What an efflux pump subunit asks of a nanobody

The target is a bacterial efflux RND transporter permease subunit, possibly just one domain of it.

Target sequence: PDITDNQVLVITTTPGLGAPDVERFVTIPVEQATRNIPGIKEQRSFSRFGLSLVTIVFNDQTDVYWARQQVSERLILVQQEIPKG

Starting binder, a nanobody numbered sequentially along the chain shown: EVQLVESGGGLVQAGDSLRLSCTASGRTISEYLVAWFRQAPGKEREFVSVIYSGLGSTDYADSVRGRFSISADSAKNTVYLQMNSLKPEDTAVYYCAVGIYIVANGRYEPPVPGHWGQGTQVTVSS

Computed backbone of the complex, before any changes:
Amino acid sequence: PDITDNQVLVITTTPGLGAPDVERFVTIPVEQATRNIPGIKEQRSFSRFGLSLVTIVFNDQTDVYWARQQVSERLILVQQEIPKG
Amino acid sequence: EVQLVESGGGLVQAGDSLRLSCTASGRTISEYLVAWFRQAPGKEREFVSVIYSGLGSTDYADSVRGRFSISADSAKNTVYLQMNSLKPEDTAVYYCAVGIYIVANGRYEPPVPGHWGQGTQVTVSS
Repeated sequence: PDITDNQVLVITTTPGLGAPDVERFVTIPVEQATRNIPGIKEQRSFSRFGLSLVTIVFNDQTDVYWARQQVSERLILVQQEIPKG
Repeated sequence: EVQLVESGGGLVQAGDSLRLSCTASGRTISEYLVAWFRQAPGKEREFVSVIYSGLGSTDYADSVRGRFSISADSAKNTVYLQMNSLKPEDTAVYYCAVGIYIVANGRYEPPVPGHWGQGTQVTVSS
């Protein structure tokens, strides 16, 4: 059984930003923009130099491709807040 | 701002190899997660391969795993896609891209917002 089933990952590269800046300017905004999608079981994140990874885990009843669409739509709203790069 | 240019496409026969290049300007390509996507006529762009050379990480779509290899040459600011054992179903326009990636069940989506090259045509005849 896969322990990563029904997950959507948001991967952002941000050249030149240290981990605290990645977390503050990228990771948190992504989490905030996506936290209200119905069916979320948990969110996890990882911020490091130049990289943000937000993992959004949905309950088993949620269609993962619908979930992906929901995440994509929320990210359009937040993209002007994320540093270019 | 990063700008990307693909090259290396062409017409080949099944079983042949090609190497595609994605050269960046404006920024160092190793600072990005760089992906190749391809689009066959009448189909949506689909993920092929990704590299983040800052971490030494690569991944591949199942349809190309074992046949394609992605690498980077930071001195030339270029990402390469080595395509071996080409099949007619690999025929497509190949694009390199950077941006925000969304991955669901191992499937990468085209990045949003995305910076894309112009594309390079690969045609594999039987």

Structures and binding outcomes here are all computed, and none has been tested in the lab.

1. Would Y32W + I102P make the binder better? Tyr32 sits in CDR1 and Ile102 in CDR3. The starting nanobody is the working design, and its model settles on no dependable placement against the target, so neither residue has contacts that can be read. Prediction: probably not; it looks worse. The variant has no trustworthy placement either, so the contacts can't explain the result. Pro102 does stiffen the loop, which may not help. Both edits are dropped.

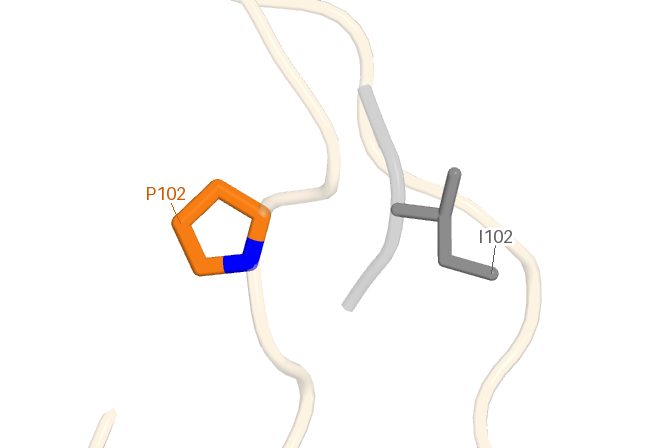
Close-up of I102P, old side chain gray and new one orange, with the old binder laid onto the new pose; target residues would be blue, but none is close enough to be drawn. The close-ups each come from a single predicted structure, whose polar contacts are dashed; some don't hold up in repeat predictions, and the text doesn't count them.

2. What's the binding verdict on A104I + P113G? Both positions are in CDR3, and the working design still has no reliable contacts at either. Prediction: favorable, with much stronger binding. The model now has a readable interface. Ile104 rests against the target's Val64 and Arg68, and the backbone of Gly113 hydrogen-bonds to the target's Gln79. A larger greasy side chain at 104 and a more flexible residue at 113 plausibly both help, but the pair arrived together and the gain can't be divided. Both edits are carried forward.

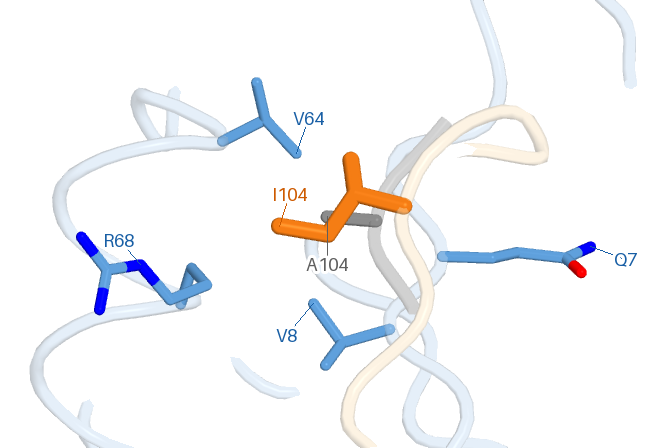
Close-up of A104I with target residues Gln7, Val8, Val64 and Arg68.

3. Assume Y32L + I104E were introduced. Is binding to the target predicted to drop? In the working design, Tyr32 lies against the target's Pro15 and Gly85, while Ile104 covers Val64 and Arg68. Prediction: yes, predicted to drop. Glu104 keeps both neighbors and adds a salt bridge with the target's Arg68, as opposite charges should. Leu32, however, only grazes Thr13, and the backbone hydrogen bond from the binder's Leu33 to Thr13 disappears. The new charge pair apparently doesn't cover the combined losses. Ile104 and Tyr32 stay.

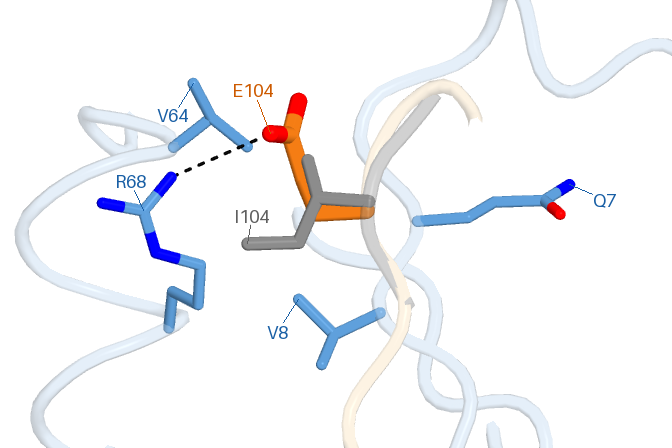
Close-up of I104E with target residues Gln7, Val8, Val64 and Arg68.

4. Does the Y101F + V103G variant hold on to the target more tightly? These CDR3 residues run alongside a target strand: Tyr101 pairs backbone to backbone with Ile11, and Val103 does the same with Leu9 while its side chain touches Leu9 and Ile11. Prediction: seemingly not; its grip loosens badly. Both backbone pairings survive, so what visibly goes is Val103's side chain. Gly has none to offer the two greasy target residues, which probably hurts, though Y101F changed as well. Neither edit is kept.

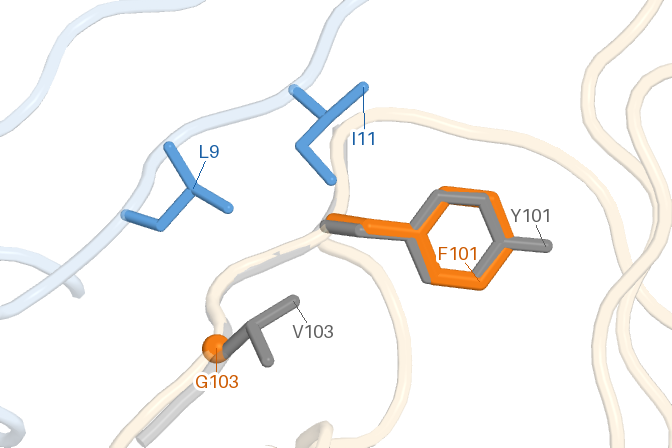
Close-up of V103G and Y101F with target residues Leu9 and Ile11.

5. What happens to binding in the G54L variant? Gly54 is in CDR2 and makes no lasting contact with the target. Prediction: it likely goes up. Leu54 makes no lasting contact either. The visible change is elsewhere: the side chain of the binder's Arg27 now hydrogen-bonds to the backbone of the target's Gly85. How a residue that stays clear of the target would bring that about is not something the contacts show. G54L was made alone, so the predicted gain belongs to it, and it joins the working design.

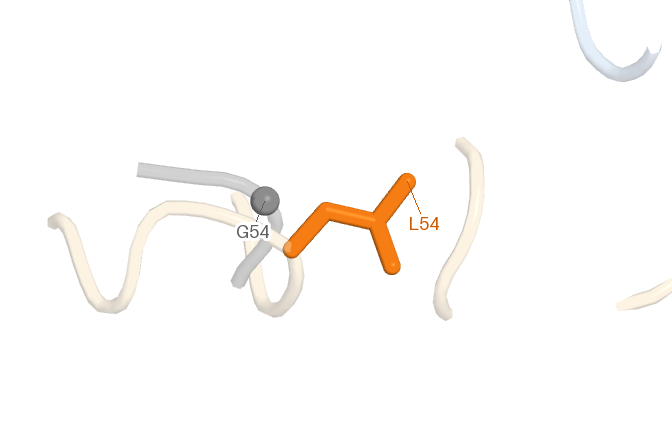
Close-up of G54L, with no target residue close enough to be drawn.

6. Is Y101F + E109Q likely to make the binder stickier toward the target? Tyr101 still pairs through its backbone with Ile11, and Glu109, near the end of CDR3, forms a salt bridge with the target's Arg68. Prediction: no, likely unchanged. Phe101 keeps the backbone pairing, which doesn't depend on the side chain. Gln109 gives up the charge but stays against Arg68 and hydrogen-bonds to it, perhaps compensation enough. The working design keeps Tyr101 and Glu109.

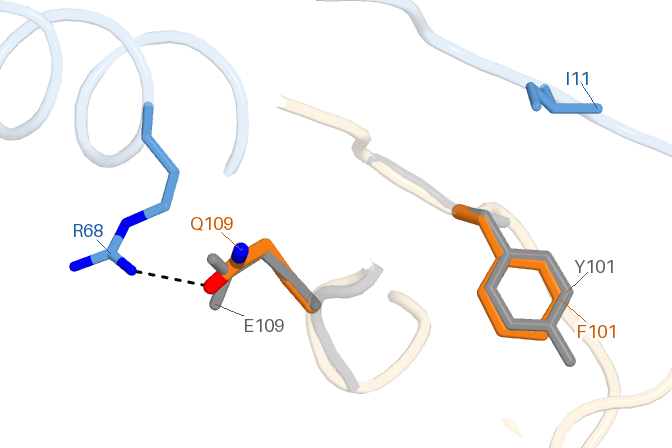
Close-up of Y101F and E109Q with target residues Ile11 and Arg68.

7. Would R27H + I100Q make the binder better? Arg27, in CDR1, hydrogen-bonds to the backbone of Gly85, and Ile100, in CDR3, sits on the target's Gln79. Prediction: probably not; it looks far worse. Gln100 gains plenty on paper, touching Val10, Thr12 and Leu75 and hydrogen-bonding to Thr12 and Gln79. Meanwhile His27 merely brushes Gly85, and Leu33's backbone bond to Thr13 is lost. Putting a polar side chain among greasy neighbors may be part of the cost, but the two edits can't be separated. Both are dropped.

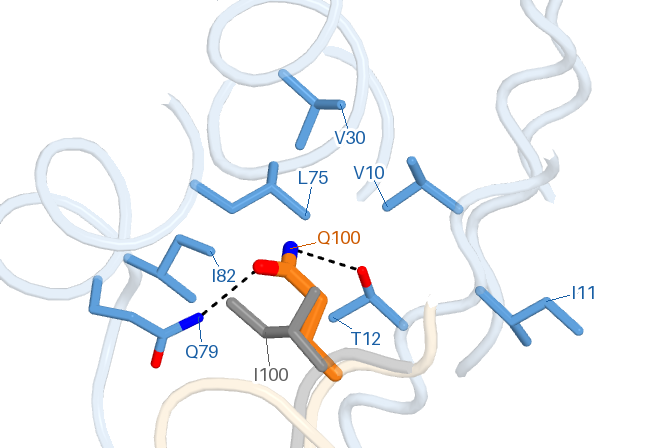
Close-up of I100Q with target residues Val10, Ile11, Thr12, Val30, Leu75, Gln79 and Ile82.

8. What's the binding verdict on V112M? Val112, late in CDR3, nestles against Leu75, Ile76 and Gln79 on a target helix. Prediction: indifferent, with no real change. Met112 trades Gln79 for Ser72 and keeps the other two. Val103 loses its touch on Leu9, and Ile104 its touch on Val8. One greasy side chain replaces another, which probably explains the small effect. Val112 stays.

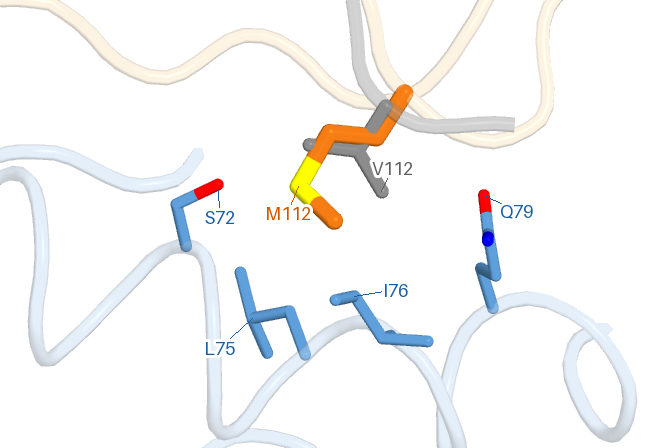
Close-up of V112M with target residues Ser72, Leu75, Ile76 and Gln79.

9. Assume Y101F + N105R were introduced. Is binding to the target predicted to drop? Tyr101 pairs with Ile11 through its backbone, and Asn105, also in CDR3, has no lasting contact. Prediction: no, it's predicted to rise. Phe101 keeps its pairing, while Arg105 only skims Asn6, Val64 and Tyr65. Tyr32 now rests on Gly85, and Ile100 reaches Ile82 and Lys84, though Arg27 loses its hydrogen bond to Gly85. The wider contact from Ile100 may contribute, but neither edit's direct contacts account for the gain. Both are carried forward.

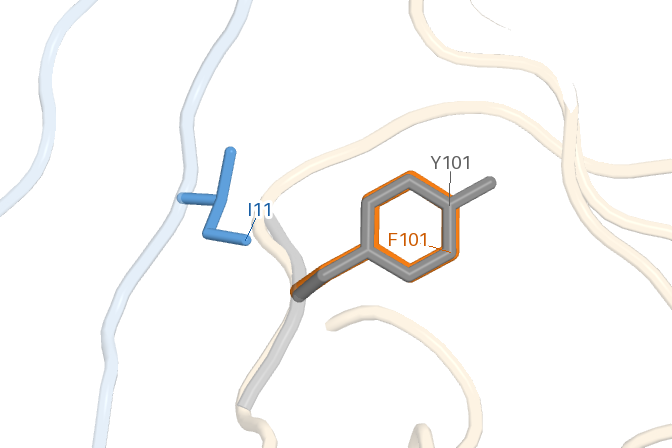
Close-up of Y101F with target residue Ile11.

10. Does the Y32L + F101M variant hold on to the target more tightly? Tyr32 covers Pro15 and Gly85, and Phe101 has its backbone pairing with Ile11. Prediction: seemingly not; its grip loosens. Leu32 keeps Pro15 but not Gly85, and Met101 keeps the pairing. Leu33's backbone bond to Thr13 goes, as do Ile100's contacts with Ile82 and Lys84. Both edits remove an aromatic ring, a plausible shared weakness, though the blame can't be split. The working design is unchanged.

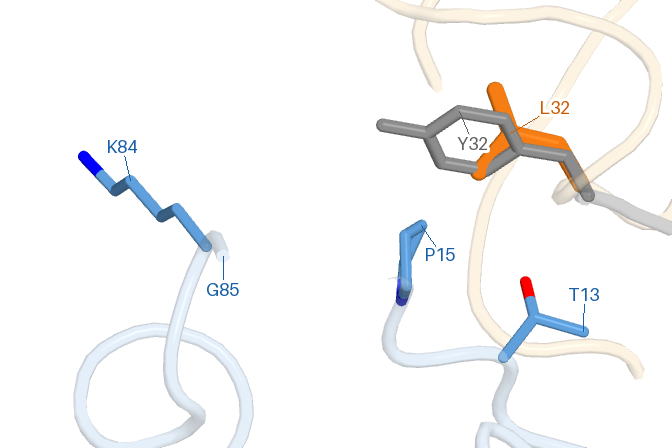
Close-up of Y32L with target residues Thr13, Pro15, Lys84 and Gly85.

11. What happens to binding in the I100Y + G113Q variant? Ile100 touches Gln79, Ile82 and Lys84, and Gly113 lightly meets Gln79 and Lys84. Prediction: it likely goes down. Tyr100 moves to Thr12, Val30, Leu75 and Val78, while the side chain of Gln113 hydrogen-bonds to the backbone of Leu75 and Ile76. Those are real additions, yet Ile100's old contacts are gone and Tyr32 leaves Gly85. The bulkier side chains probably disturb an arrangement that already fits. Neither edit is kept.

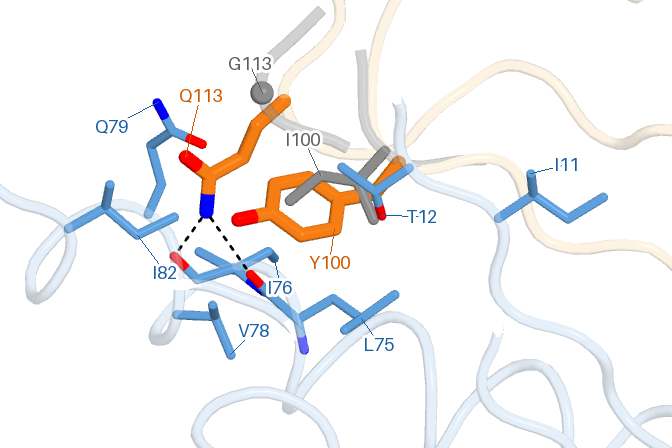
Close-up of I100Y and G113Q with target residues Ile11, Thr12, Leu75, Ile76, Val78, Gln79 and Ile82.

12. Is F101I + I102V likely to make the binder stickier toward the target? Phe101 pairs with Ile11 through its backbone, and Ile102 presses on Val71, Ser72 and Leu75 of a target helix. Prediction: no, likely less sticky. Ile101 retains the pairing, but Val102 has only glancing contacts, and Val103 loses Ile11. Val is one carbon smaller than Ile, which may leave the helix less well covered. Phe101 and Ile102 both remain.

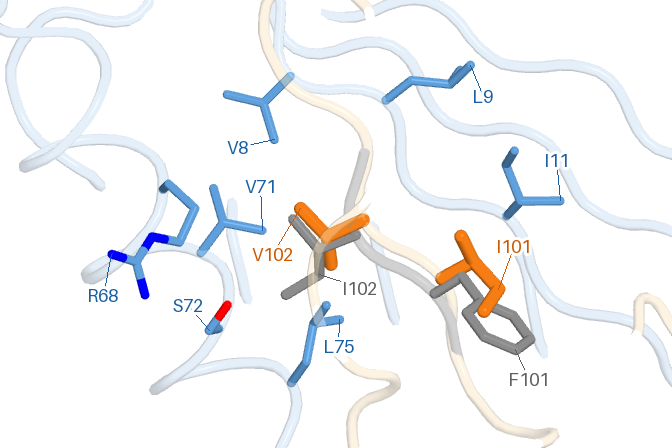
Close-up of I102V and F101I with target residues Val8, Leu9, Ile11, Arg68, Val71, Ser72 and Leu75.

13. Would I100L + F101L make the binder better? Ile100 still covers Gln79, Ile82 and Lys84, next to Phe101 and its backbone pairing with Ile11. Prediction: probably not; it looks far worse. Leu100 shifts to Thr12 and Leu75, and Leu101 keeps the pairing. Ile102 also loses Val71, and Val112 loses Gln79. Leu is as greasy as Ile, so the differently branched shape at 100 may matter, as may the missing ring at 101. Both edits are dropped.

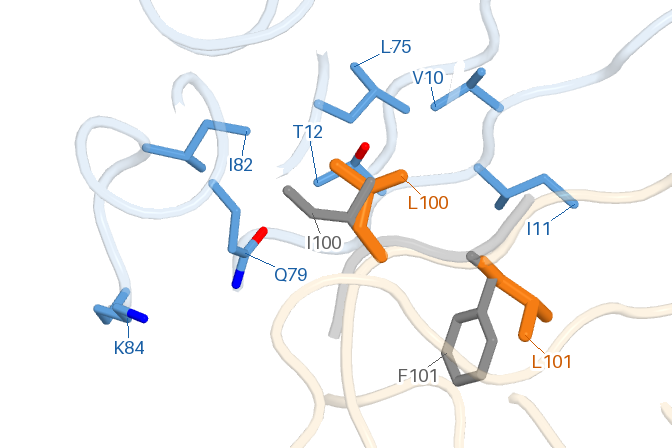
Close-up of I100L and F101L with target residues Val10, Ile11, Thr12, Leu75, Gln79, Ile82 and Lys84.

14. What's the binding verdict on G99I + R105K? Gly99, at the start of CDR3, lightly meets Ile11, Thr12 and Lys84, and Arg105 skims Asn6, Val64 and Tyr65. Prediction: unfavorable, with much weaker binding. Ile99 gains a backbone pairing with Thr13, and Arg27 regains its hydrogen bond to Gly85. Against that, Tyr32 loses Gly85, Ile100 loses Lys84 and Val112 loses Gln79. Lys105 keeps the positive charge, so the bulk added at 99 is the likelier problem, though this isn't isolated. The working design stands.

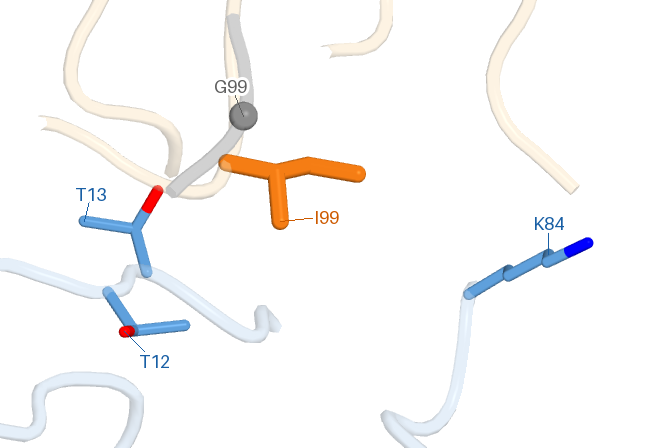
Close-up of G99I with target residues Thr12, Thr13 and Lys84.

15. Assume E109Q + G113P were introduced. Is binding to the target predicted to drop? Glu109 lies against Arg68, and Gly113 lightly meets Gln79 and Lys84. Prediction: yes, predicted to drop. Gln109 hydrogen-bonds to Arg68, and Pro113 sits on Leu75 and Gln79, yet Ile100 loses Gln79, Ile82 and Lys84 together. A rigid Pro at 113 may force the loop away from its better shape. Glu109 and Gly113 stay.

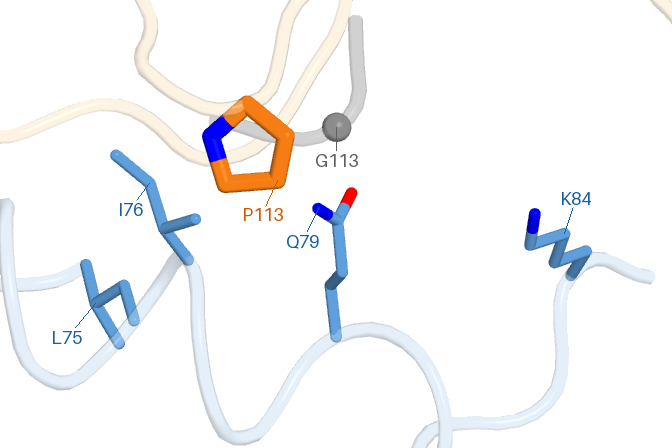
Close-up of G113P with target residues Leu75, Ile76, Gln79 and Lys84.

16. Does the R105N + E109F variant hold on to the target more tightly? Arg105 skims Asn6, Val64 and Tyr65, and Glu109 lies against Arg68. Prediction: seemingly not; its grip stays similar. Asn105 has no lasting contact, while Phe109 covers both Tyr65 and Arg68. Tyr32 loses Gly85 and Ile100 loses Lys84. The broad aromatic surface of Phe109 may offset those losses. Neither edit is adopted.

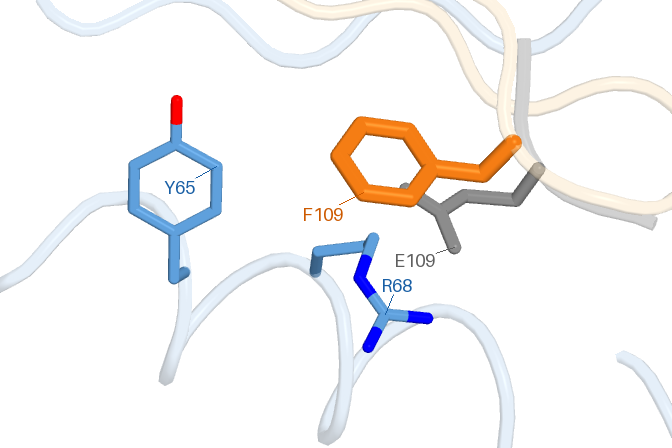
Close-up of E109F with target residues Tyr65 and Arg68.

The best design overall is therefore the variant from paragraph 9, carrying A104I, P113G, G54L, Y101F and N105R. It is predicted to bind far better than the starting nanobody.

Final binder sequence: EVQLVESGGGLVQAGDSLRLSCTASGRTISEYLVAWFRQAPGKEREFVSVIYSLLGSTDYADSVRGRFSISADSAKNTVYLQMNSLKPEDTAVYYCAVGIFIVIRGRYEPPVGGHWGQGTQVTVSS

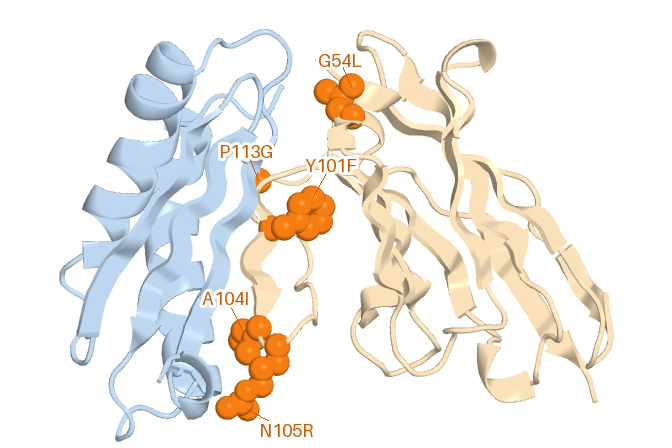
The whole final complex, target pale blue and binder pale orange, with the side chains that differ from the start shown as orange spheres.

What this target wants, as far as the predictions go, is a CDR3 that lies along its strand at Leu9 and Ile11 and fills the greasy side of the neighboring helix. The predictions favor Ile at 100, 102 and 104 and Val at 103. Every replacement tried at these four sites in the modelled interface lost, always beside another edit. At 100, Gln, Tyr and Leu all moved toward Thr12 and Leu75, and all did worse. Val103 has the clearest case against trimming, since its partner edit, Y101F, did no visible harm in two other pairings.

Position 101 keeps its backbone pairing with Ile11 whatever the side chain. Tyr and Phe both seem acceptable, while Met, Ile and Leu each appeared in losing pairs. In CDR1, an aromatic Tyr32 against Pro15 and Gly85 looks worth keeping, as Leu lost twice in company. Small, flexible Gly suits 99 and 113: Ile at 99 and Gln or Pro at 113 all came with losses, even where they added contacts.

Other sites are more forgiving. Val112 accepts Met, and 109, facing Arg68, appears to tolerate Glu, Gln or Phe. Arg105 came in with a gain, but Asn there, paired with E109F, cost nothing visible. Leu54 is favored on its own evidence, for reasons the contacts don't reveal. The broadest caution is against counting contacts: several variants gained hydrogen bonds or a salt bridge and were still predicted to bind less well.